Designing a minibinder for a DUF306 domain-containing protein from Croceivirga radicis

The chemical problem at this site is that nonpolar and charged groups sit side by side. On this DUF306 domain-containing protein from Croceivirga radicis, the strands present isoleucine, phenylalanine and methionine among several acidic residues and a few basic ones. Covering nonpolar surface is generally favorable, but taking water away from a charge is costly unless the binder supplies a polar partner.

Target sequence: MADKNAKQEAKKIEIDPKKKATKTEVGTANIHDIWILERIDNVAANEVFTNKEAPFLEVNTKTKRLMGTTGCYEYYSNLKLDGHKISLSEFVSMEKACNQELSIEKEFLNQLKQIDSFSVAPLKLIFSTKEKNILEFKKVD

Starting binder, 64 residues: DLRFEIGDIQFYFRFRRDGKDYVVNLFIFSPNGPYFFRVRASTKEELAEKAVFRLYEALREILQ

The two are predicted to dock like this:
């Protein structure tokens, strides 16, 4: 059983006969995932969403839906992707019963509903608005 | 990290350690909205038992 690593790698090499010059494909960036807010307008989420979870959301490219929560709000929207453009339509948010300060959650929702472009990498998703707001998410791990 | 779907419902399980604790974050996205649960335990066995119970409770609510 001398070549366990070679067995696994040999299967990949046999499928692709090119030697090590074969591009090791960097994981394809896939926006269809769950994402948690890391920064809003270059401010770390953990500095403004203190004592609660940062907002998270699912981008679902099969159902063309975006859905998530800020803690005190749940929200959902239809989405459309075109190249690096994204648009949300029929955005709905509902406040849950909360006795917490809501201004940062409202600001996040205001920016989210206005996004018009995105960039995605294997572990990072960035939304931008025409007003140059930046919402930076990391892949939920 | 585990993702799967049943019908229109998407499930995401994210496992991590937090100091000595084992943690799983459960994300469920259904047509009726998102559900989030965090389960924490000191052993993997306890985590599994708690997570299964919480998942069962969530599914009963979602499928009403």

All structures here are predicted, and every binding outcome is computed from their interfaces rather than measured.

The starting binder meets the target with its strands. Binder Phe27, Phe29 and Phe36 gather around target Phe56, and binder Pro34 rests against target Met67, Gly68 and Glu74. Binder Tyr12 hydrogen-bonds to target Glu58, while binder Glu5, Arg14 and Arg38 form salt bridges with target Lys62, Asp33 and Glu53, respectively. All substitutions are in the binder, and each step is compared with the current lead, initially this design.

1. With Arg14His, Phe29Met and Arg38Ser, predicted affinity decreases. In the current lead, Arg14 on strand 2 pairs with target Asp33, Arg38 on strand 4 pairs with target Glu53, and Phe29 on strand 3 lies across target Ile34, Phe56, Leu57, Glu58 and Met67. The variant cannot be placed reliably, so its contacts are unknown. Losing either the positive charges or the broad ring could account for the decline, and the starting design stays.

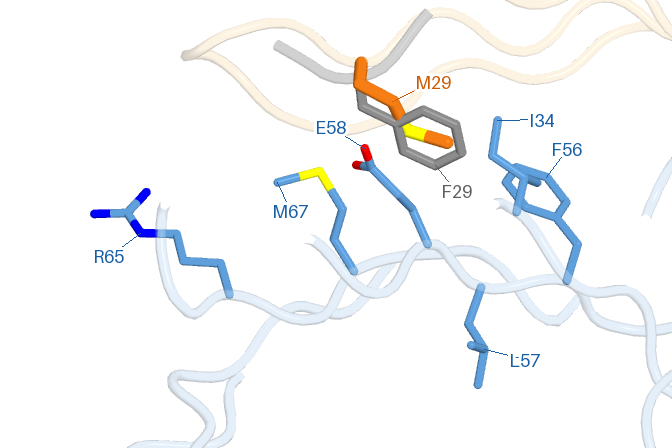
Phe29Met is shown with the old side chain in gray, the new one in orange, and target residues including Ile34, Phe56 and Met67 in blue. Here and below, any dashes link polar atoms that lie close in one sampled model; the discussion ignores those that don't recur across predictions.

2. Asp1Arg, Arg3Tyr and Ser30Gln give a variant predicted to bind more weakly. Binder Asp1, at the chain's start, has no consistent partner, Arg3 on strand 1 grazes target His32, and Ser30 on strand 3 only brushes target Arg65 and Met67. Such light contacts do not explain the loss, and the variant's position on the target is uncertain. None of the substitutions is kept.

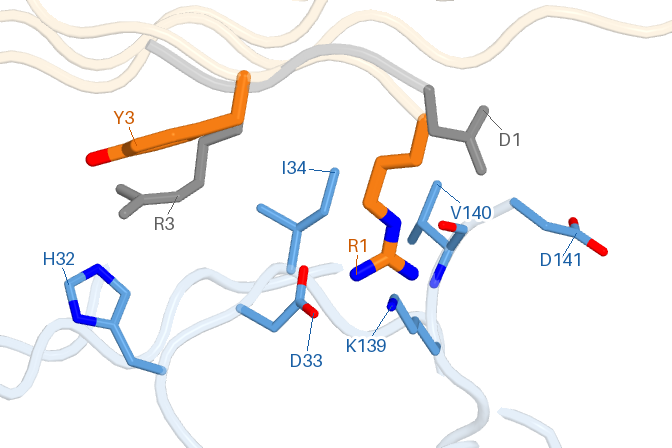
An overlay shows Asp1Arg and Arg3Tyr with target His32, Asp33, Lys139 and Asp141.

3. Gln10Arg, Asn25Arg and Pro34Ile come next, and predicted affinity increases. On strand 2, Arg10 turns a simple contact with target Glu58 into a salt bridge. On strand 3, where Asn25 has no regular partner, Arg25 reaches target Asp141 with a salt bridge and a hydrogen bond to its backbone. On strand 4, binder Ile34 keeps proline's contacts, adds target Phe56 and Thr69, and makes a backbone hydrogen bond to target Glu74, plausibly because isoleucine has the amide hydrogen that proline lacks. The binder also shifts, linking its Asp1 to target Lys139 and its Arg3 to target His32. Any of these gains may contribute, and all three substitutions enter the current lead.

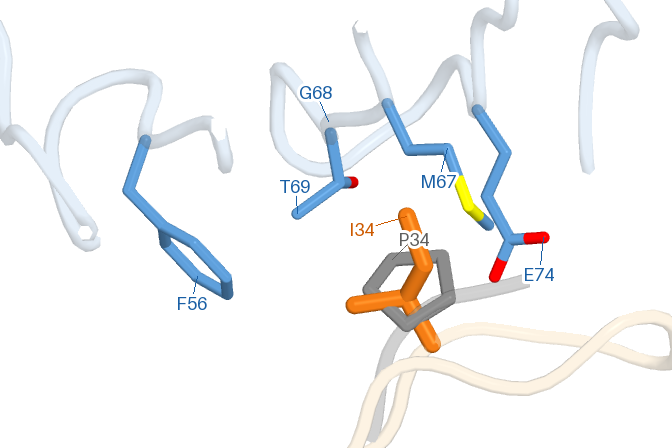
Pro34Ile is overlaid beside target Phe56, Met67, Gly68, Thr69 and Glu74.

4. After Asp1Ser, Gly33Lys and Lys50Arg, predicted affinity is about the same. Binder Ser1 gives up the salt bridge to target Lys139, and helix position 50 stays out of contact. On strand 4, Lys33 replaces glycine's faint contacts with a backbone hydrogen bond to target Tyr76, which binder Asn32 also bonds to. As the binder moves, its Arg3 loses target His32 and its Phe29 loses target Leu57. The gains and losses may cancel, and the current lead is unchanged.

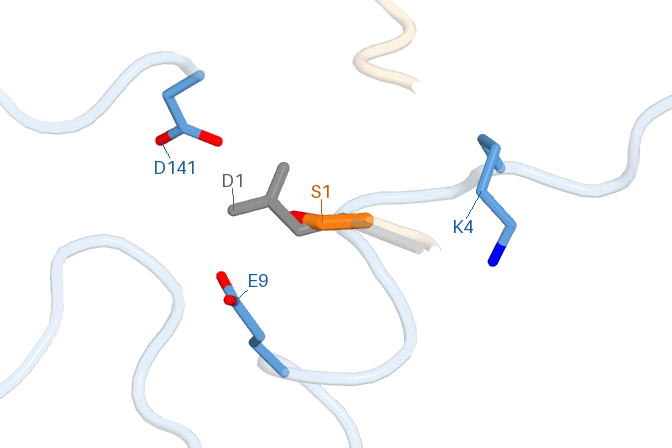
Asp1Ser appears in an overlay with target Lys4, Glu9 and Asp141.

5. The pair Phe29Tyr and Ile34Phe is predicted to bind much more weakly. In the current lead, both binder positions press against target Phe56 and Met67. Tyrosine adds a hydroxyl that needs a partner if buried, and phenylalanine takes more room than isoleucine. A poor fit is a reasonable inference, but there is no dependable model of this complex and neither substitution is tested alone. Both are dropped.

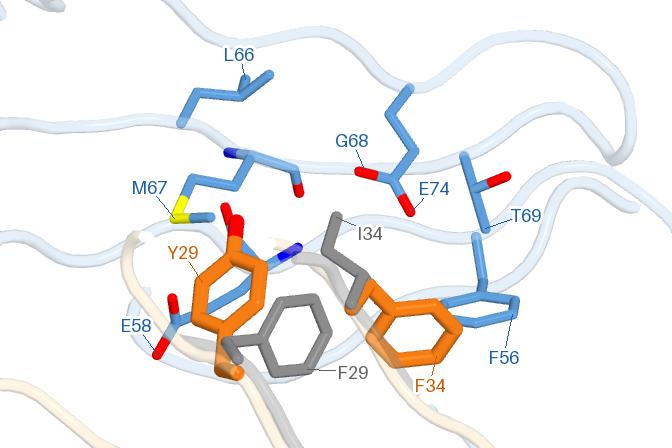
Phe29Tyr and Ile34Phe are overlaid near target Phe56, Glu58, Met67 and Glu74.

6. Arg14Glu and Pro31Asp together increase predicted affinity. Loop residue Pro31 has no lasting contact, whereas Asp31 forms a salt bridge with target Arg65. Binder Glu14 loses arginine's bonds to target Asp33 and Val140 and sits near the like charge of target Asp141, which looks unfavorable in itself. However, the binder resettles so that its Arg3 takes over target Asp33 and its Arg16 pairs with target Asp141. These gains may outweigh the costs, which include lost bonds to target Lys139, His32 and the Asp141 backbone. The variant becomes the current lead.

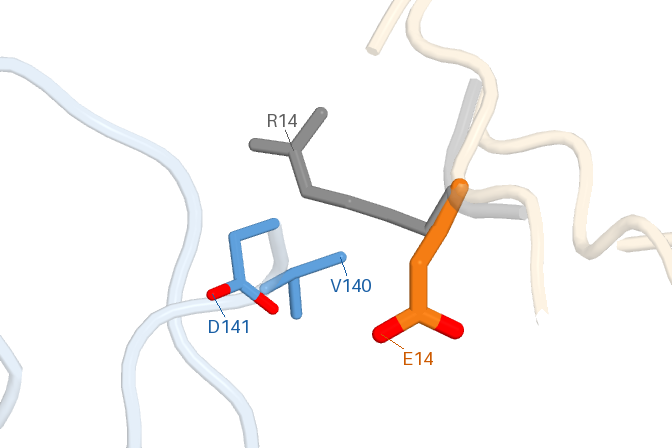
An overlay shows Arg14Glu beside target Val140 and Asp141.

7. Leu63Lys alone leaves predicted affinity essentially unchanged. Although the binder shifts, neither side chain at this helix position holds a contact with the target, which probably explains why adding a charge matters so little. The current lead keeps Leu63.

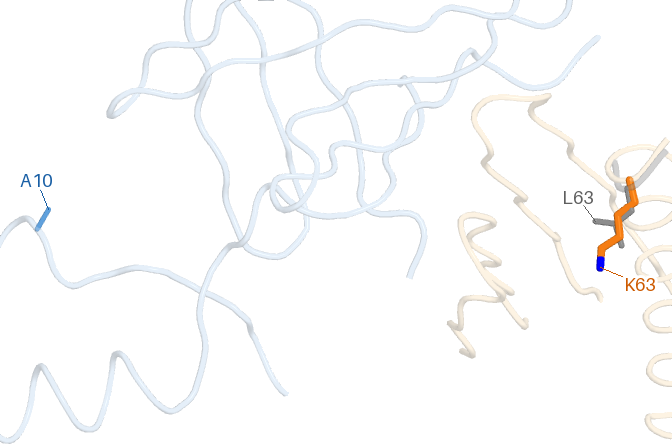
Leu63Lys is shown with target Ala10.

8. With Glu14Ala, Gly33Asp and Phe36Met, the design is predicted to bind more weakly. Binder Ala14 still touches target Asp141 but no longer Val140, and binder Asp33 only skims target Tyr76. On strand 4, Met36 meets target Glu53 and Phe56 as phenylalanine does, though a flexible chain may cover them less well than a ring. The shifted binder gains a backbone hydrogen bond to target Tyr76, but loses the salt bridges from its Arg16 and Asp31 and its contact with target Leu57. No single cause stands out, and the variant is set aside.

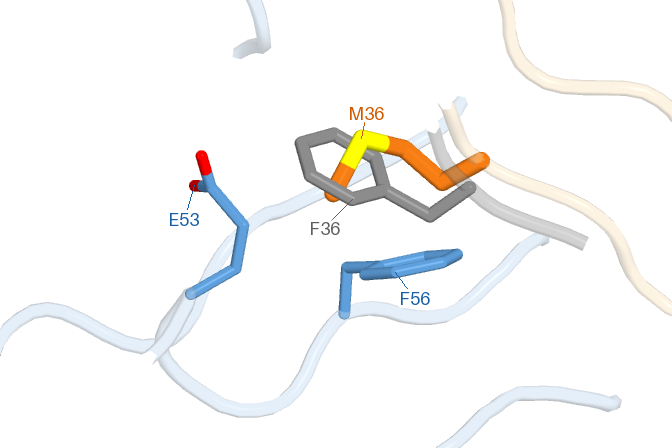
Phe36Met is shown beside target Glu53 and Phe56.

9. This step combines Arg3Lys, Asp8Ser, Ile34Asn and Leu63Phe, and predicted affinity decreases sharply. In the current lead, loop residue Asp8 and helix residue Leu63 lie outside the interface, while Arg3 bonds to target Asp33 and the Val140 backbone. Binder Ile34 covers a patch that includes target Phe56, Met67 and Tyr76. Polar asparagine probably suits that patch poorly, and lysine may not reproduce arginine's bonding, but no trustworthy bound arrangement is available to check either idea. The current lead stands.

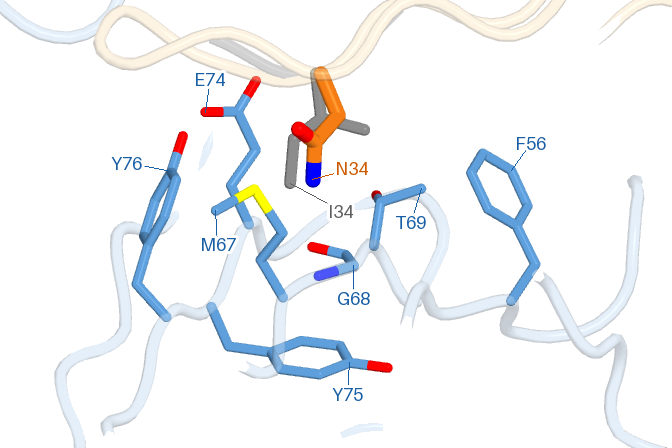
Ile34Asn is overlaid among target Phe56, Met67, Thr69, Glu74 and Tyr76.

10. The single substitution Asp31Glu is predicted to make the design bind more tightly. This loop position forms a salt bridge with target Arg65 both before and after, so the improvement does not come from a new partner there. The binder shifts, and glutamate's extra methylene may let the charges meet while the strands settle more comfortably. Glu31 is carried forward.

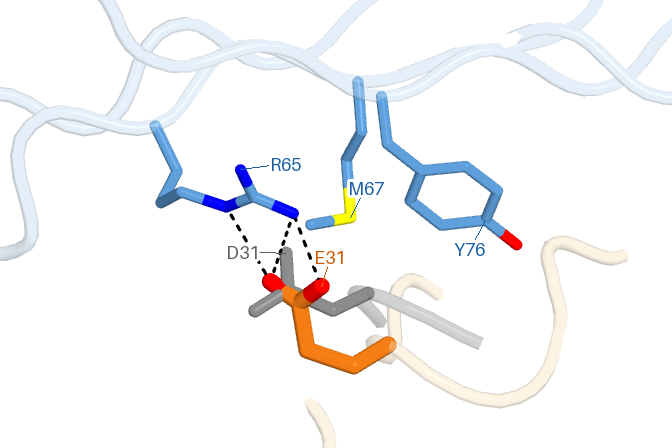
Asp31Glu appears in an overlay with target Arg65, Met67 and Tyr76.

11. Ile6Ser, Phe15Asn and Phe27Leu bring a large decrease in predicted affinity. Phe27, on strand 3 of the current lead, contacts target Ile34, Phe56 and Val140, but the variant's contacts cannot be assigned with confidence. Binder Ile6 and Phe15, on strands 1 and 2, make no regular target contact, yet turning them polar could destabilize the binder's own fold. Either that or the smaller side chain at position 27 could be responsible, and nothing is retained.

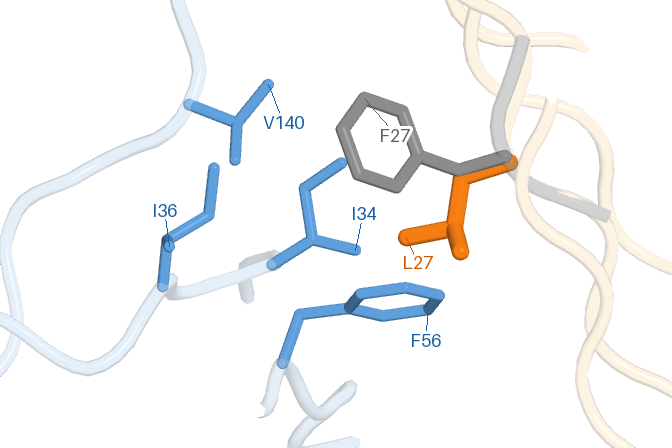
An overlay shows Phe27Leu with target Ile34, Ile36, Phe56 and Val140.

12. When Glu14Arg and Glu31Asp are combined with Val52Leu, predicted affinity decreases. Binder Arg14 recovers its bonds to target Asp33 and Val140, Asp31 still pairs with target Arg65, and helix position 52 remains out of contact. Elsewhere, binder Arg25 regains the target Asp141 backbone, but binder Arg3, Arg16 and Gly33 lose bonds to target Val140, Asp141 and Tyr76, respectively. Because this step also undoes the gain of step 10, Arg14 cannot be singled out. The current lead is kept.

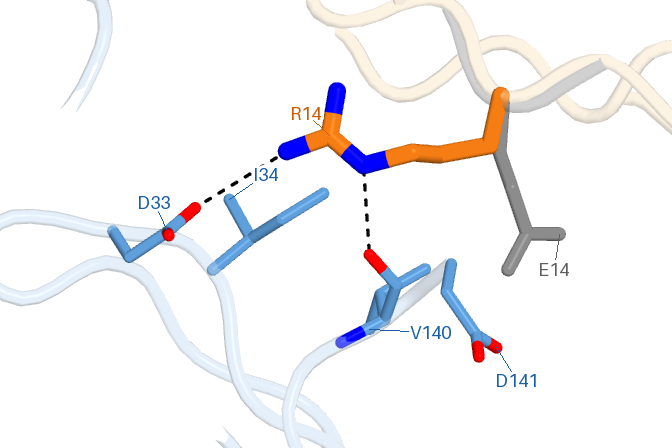
Glu14Arg is overlaid near target Asp33, Ile34, Val140 and Asp141.

13. A variant carrying Phe4Val and Ser30Gly is predicted to bind far more weakly. On strand 1, Val4 loses phenylalanine's contact with target Lys12, and on strand 3, Gly30 loses serine's light touch on target Met67 and Tyr76. The binder moves, separating its Gly33 from target Tyr76 and its Ile34 from target Glu74, and bringing its Arg3 near the like charge of target Lys139. Glycine may loosen the strand, though the missing ring could matter as much. Neither substitution goes forward.

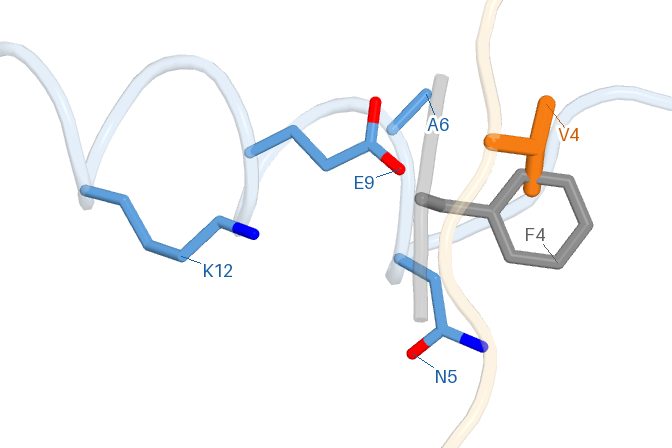
Phe4Val is shown with target Asn5, Ala6, Glu9 and Lys12.

14. With Arg3Met, Phe29Leu and Ile34Phe, predicted affinity decreases steeply. Methionine cannot replace the salt bridge from binder Arg3 to target Asp33, and the other substitutions reshape the surface that covers target Phe56 and Met67. No reliable placement emerges for the variant. The result resembles step 5 and suggests that shape matters here as well as hydrophobicity, although the effects cannot be separated. The current lead remains.

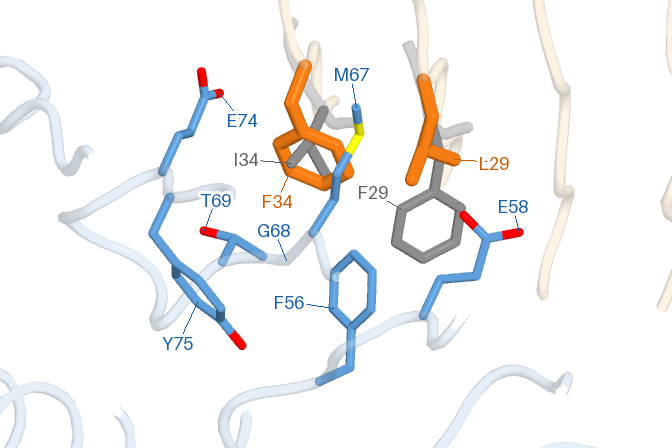
Ile34Phe and Phe29Leu are shown among target Phe56, Glu58, Met67 and Glu74.

15. Phe15Trp with Phe27Leu is predicted to bind much more weakly. How this variant sits on the target is unresolved. Unlike in step 11, binder position 15, which has no stable target contact, stays aromatic. That adds to the suspicion that the binder needs its Phe27 ring against target Ile34, Phe56 and Val140, though bulky tryptophan could also disturb the fold. The pair is discarded.

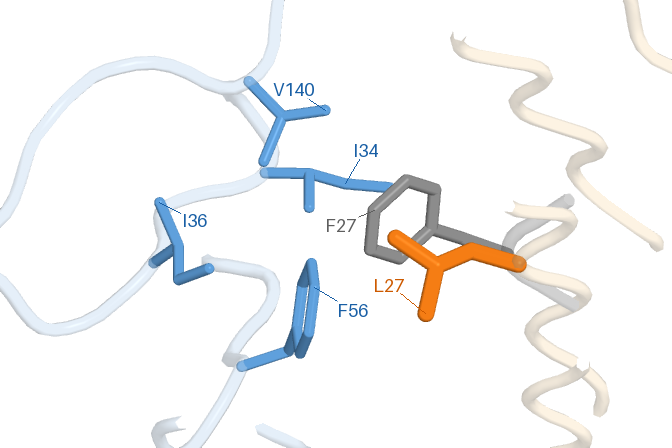
Phe27Leu is shown near target Ile34, Ile36, Phe56 and Val140.

16. Leu2His, Phe13Tyr, Glu14Val and Glu49Arg yield a design predicted to bind more tightly. Binder positions 2 and 13, on strands 1 and 2, and 49, on the helix, have no persistent target contact before or after. Val14 loses target Val140 but touches target Asp141 without glutamate's repulsion. Binder Arg25 regains its hydrogen bond to that residue's backbone, while binder Arg16 loses its salt bridge and Arg3 its bond to target Val140. Charge relief may help, but alanine also removes the charge in step 8, where the combination fares worse, so valine's preference for strands or the accompanying substitutions may matter. All four join the current lead.

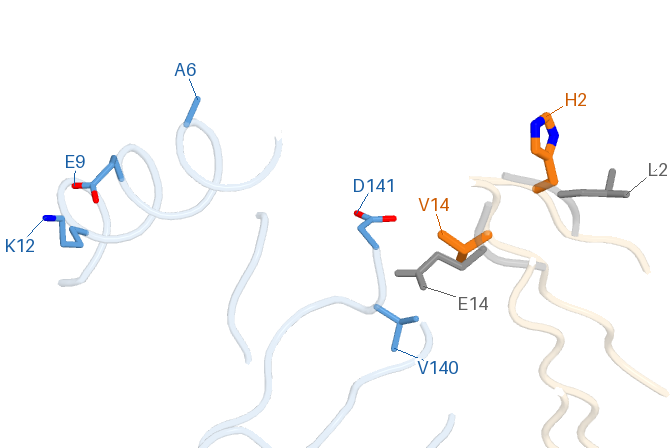
Glu14Val and Leu2His are shown with target Glu9, Lys12, Val140 and Asp141.

17. Following Arg3Met and Phe27Leu, predicted affinity decreases greatly. Binder Met3 loses the salt bridge to target Asp33 and finds no replacement. Leu27 still meets target Ile34 and Phe56 but falls short of target Val140. The loss of a charge pair and the reduced nonpolar coverage may both contribute, and the current lead stays as it is.

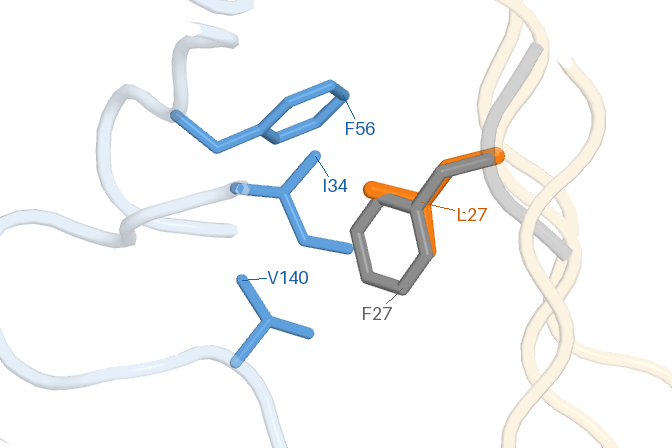
Phe27Leu is shown beside target Ile34, Phe56 and Val140.

18. Tyr12Met on its own is predicted to bind far more weakly. On strand 2, tyrosine lies against target Ile34 and Glu58 and hydrogen-bonds to the latter. Methionine touches target Ile34 and Val140 but leaves Glu58. Binder Phe27 also loses target Ile34, and a new contact between binder Glu31 and target Met67 does not compensate. Tyrosine probably suits this boundary because it offers a ring to the nonpolar side and a hydroxyl to the acid. Tyr12 stays.

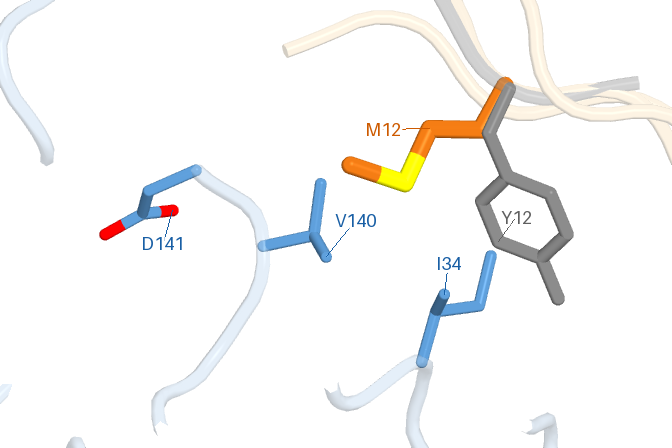
Tyr12Met appears in an overlay with target Ile34, Val140 and Asp141.

The best design overall comes from step 16 and is predicted to bind far more tightly than the start. It carries Leu2His, Gln10Arg, Phe13Tyr, Arg14Val, Asn25Arg, Pro31Glu, Pro34Ile and Glu49Arg, and its interface is modelled with confidence.

Final sequence: DHRFEIGDIRFYYVFRRDGKDYVVRLFIFSENGIYFFRVRASTKEELARKAVFRLYEALREILQ

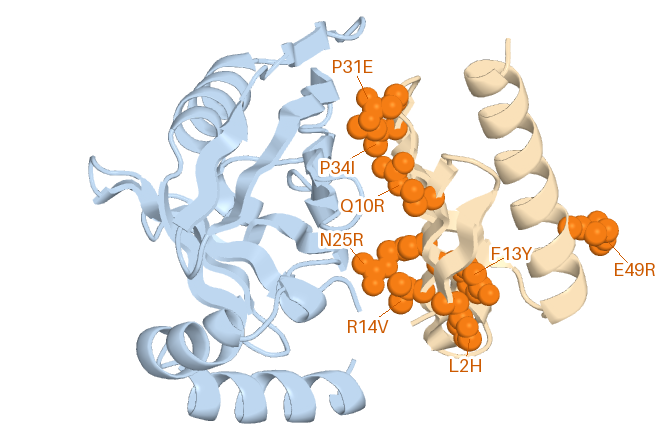
The whole final complex shows the target in pale blue and the binder in pale orange, with side chains that differ from the start as orange spheres.

For this target, the predictions favor a closely fitted nonpolar center, with binder Phe27, Phe29, Ile34 and Phe36 around target Phe56. Beside it they favor a tyrosine at binder position 12 for target Glu58, and glutamate over aspartate at position 31 for target Arg65. These last two preferences rest on single substitutions, whereas the others are inferred from combinations and contacts. Around the rim, binder arginines 3, 10 and 38 pair with target Asp33, Glu58 and Glu53. Binder Arg25 and a neutral Val14 meet target Asp141, and the backbone of binder Gly33 bonds to target Tyr76.

The predictions disfavor methionine at binder position 12, along with combinations that shrink Phe27 to leucine, replace Phe29 or Arg3, or put asparagine or phenylalanine at position 34. Binder Phe4, Phe15 and Ser30 also deserve caution despite their limited or absent target contacts, since every variant that alters them has lower predicted affinity.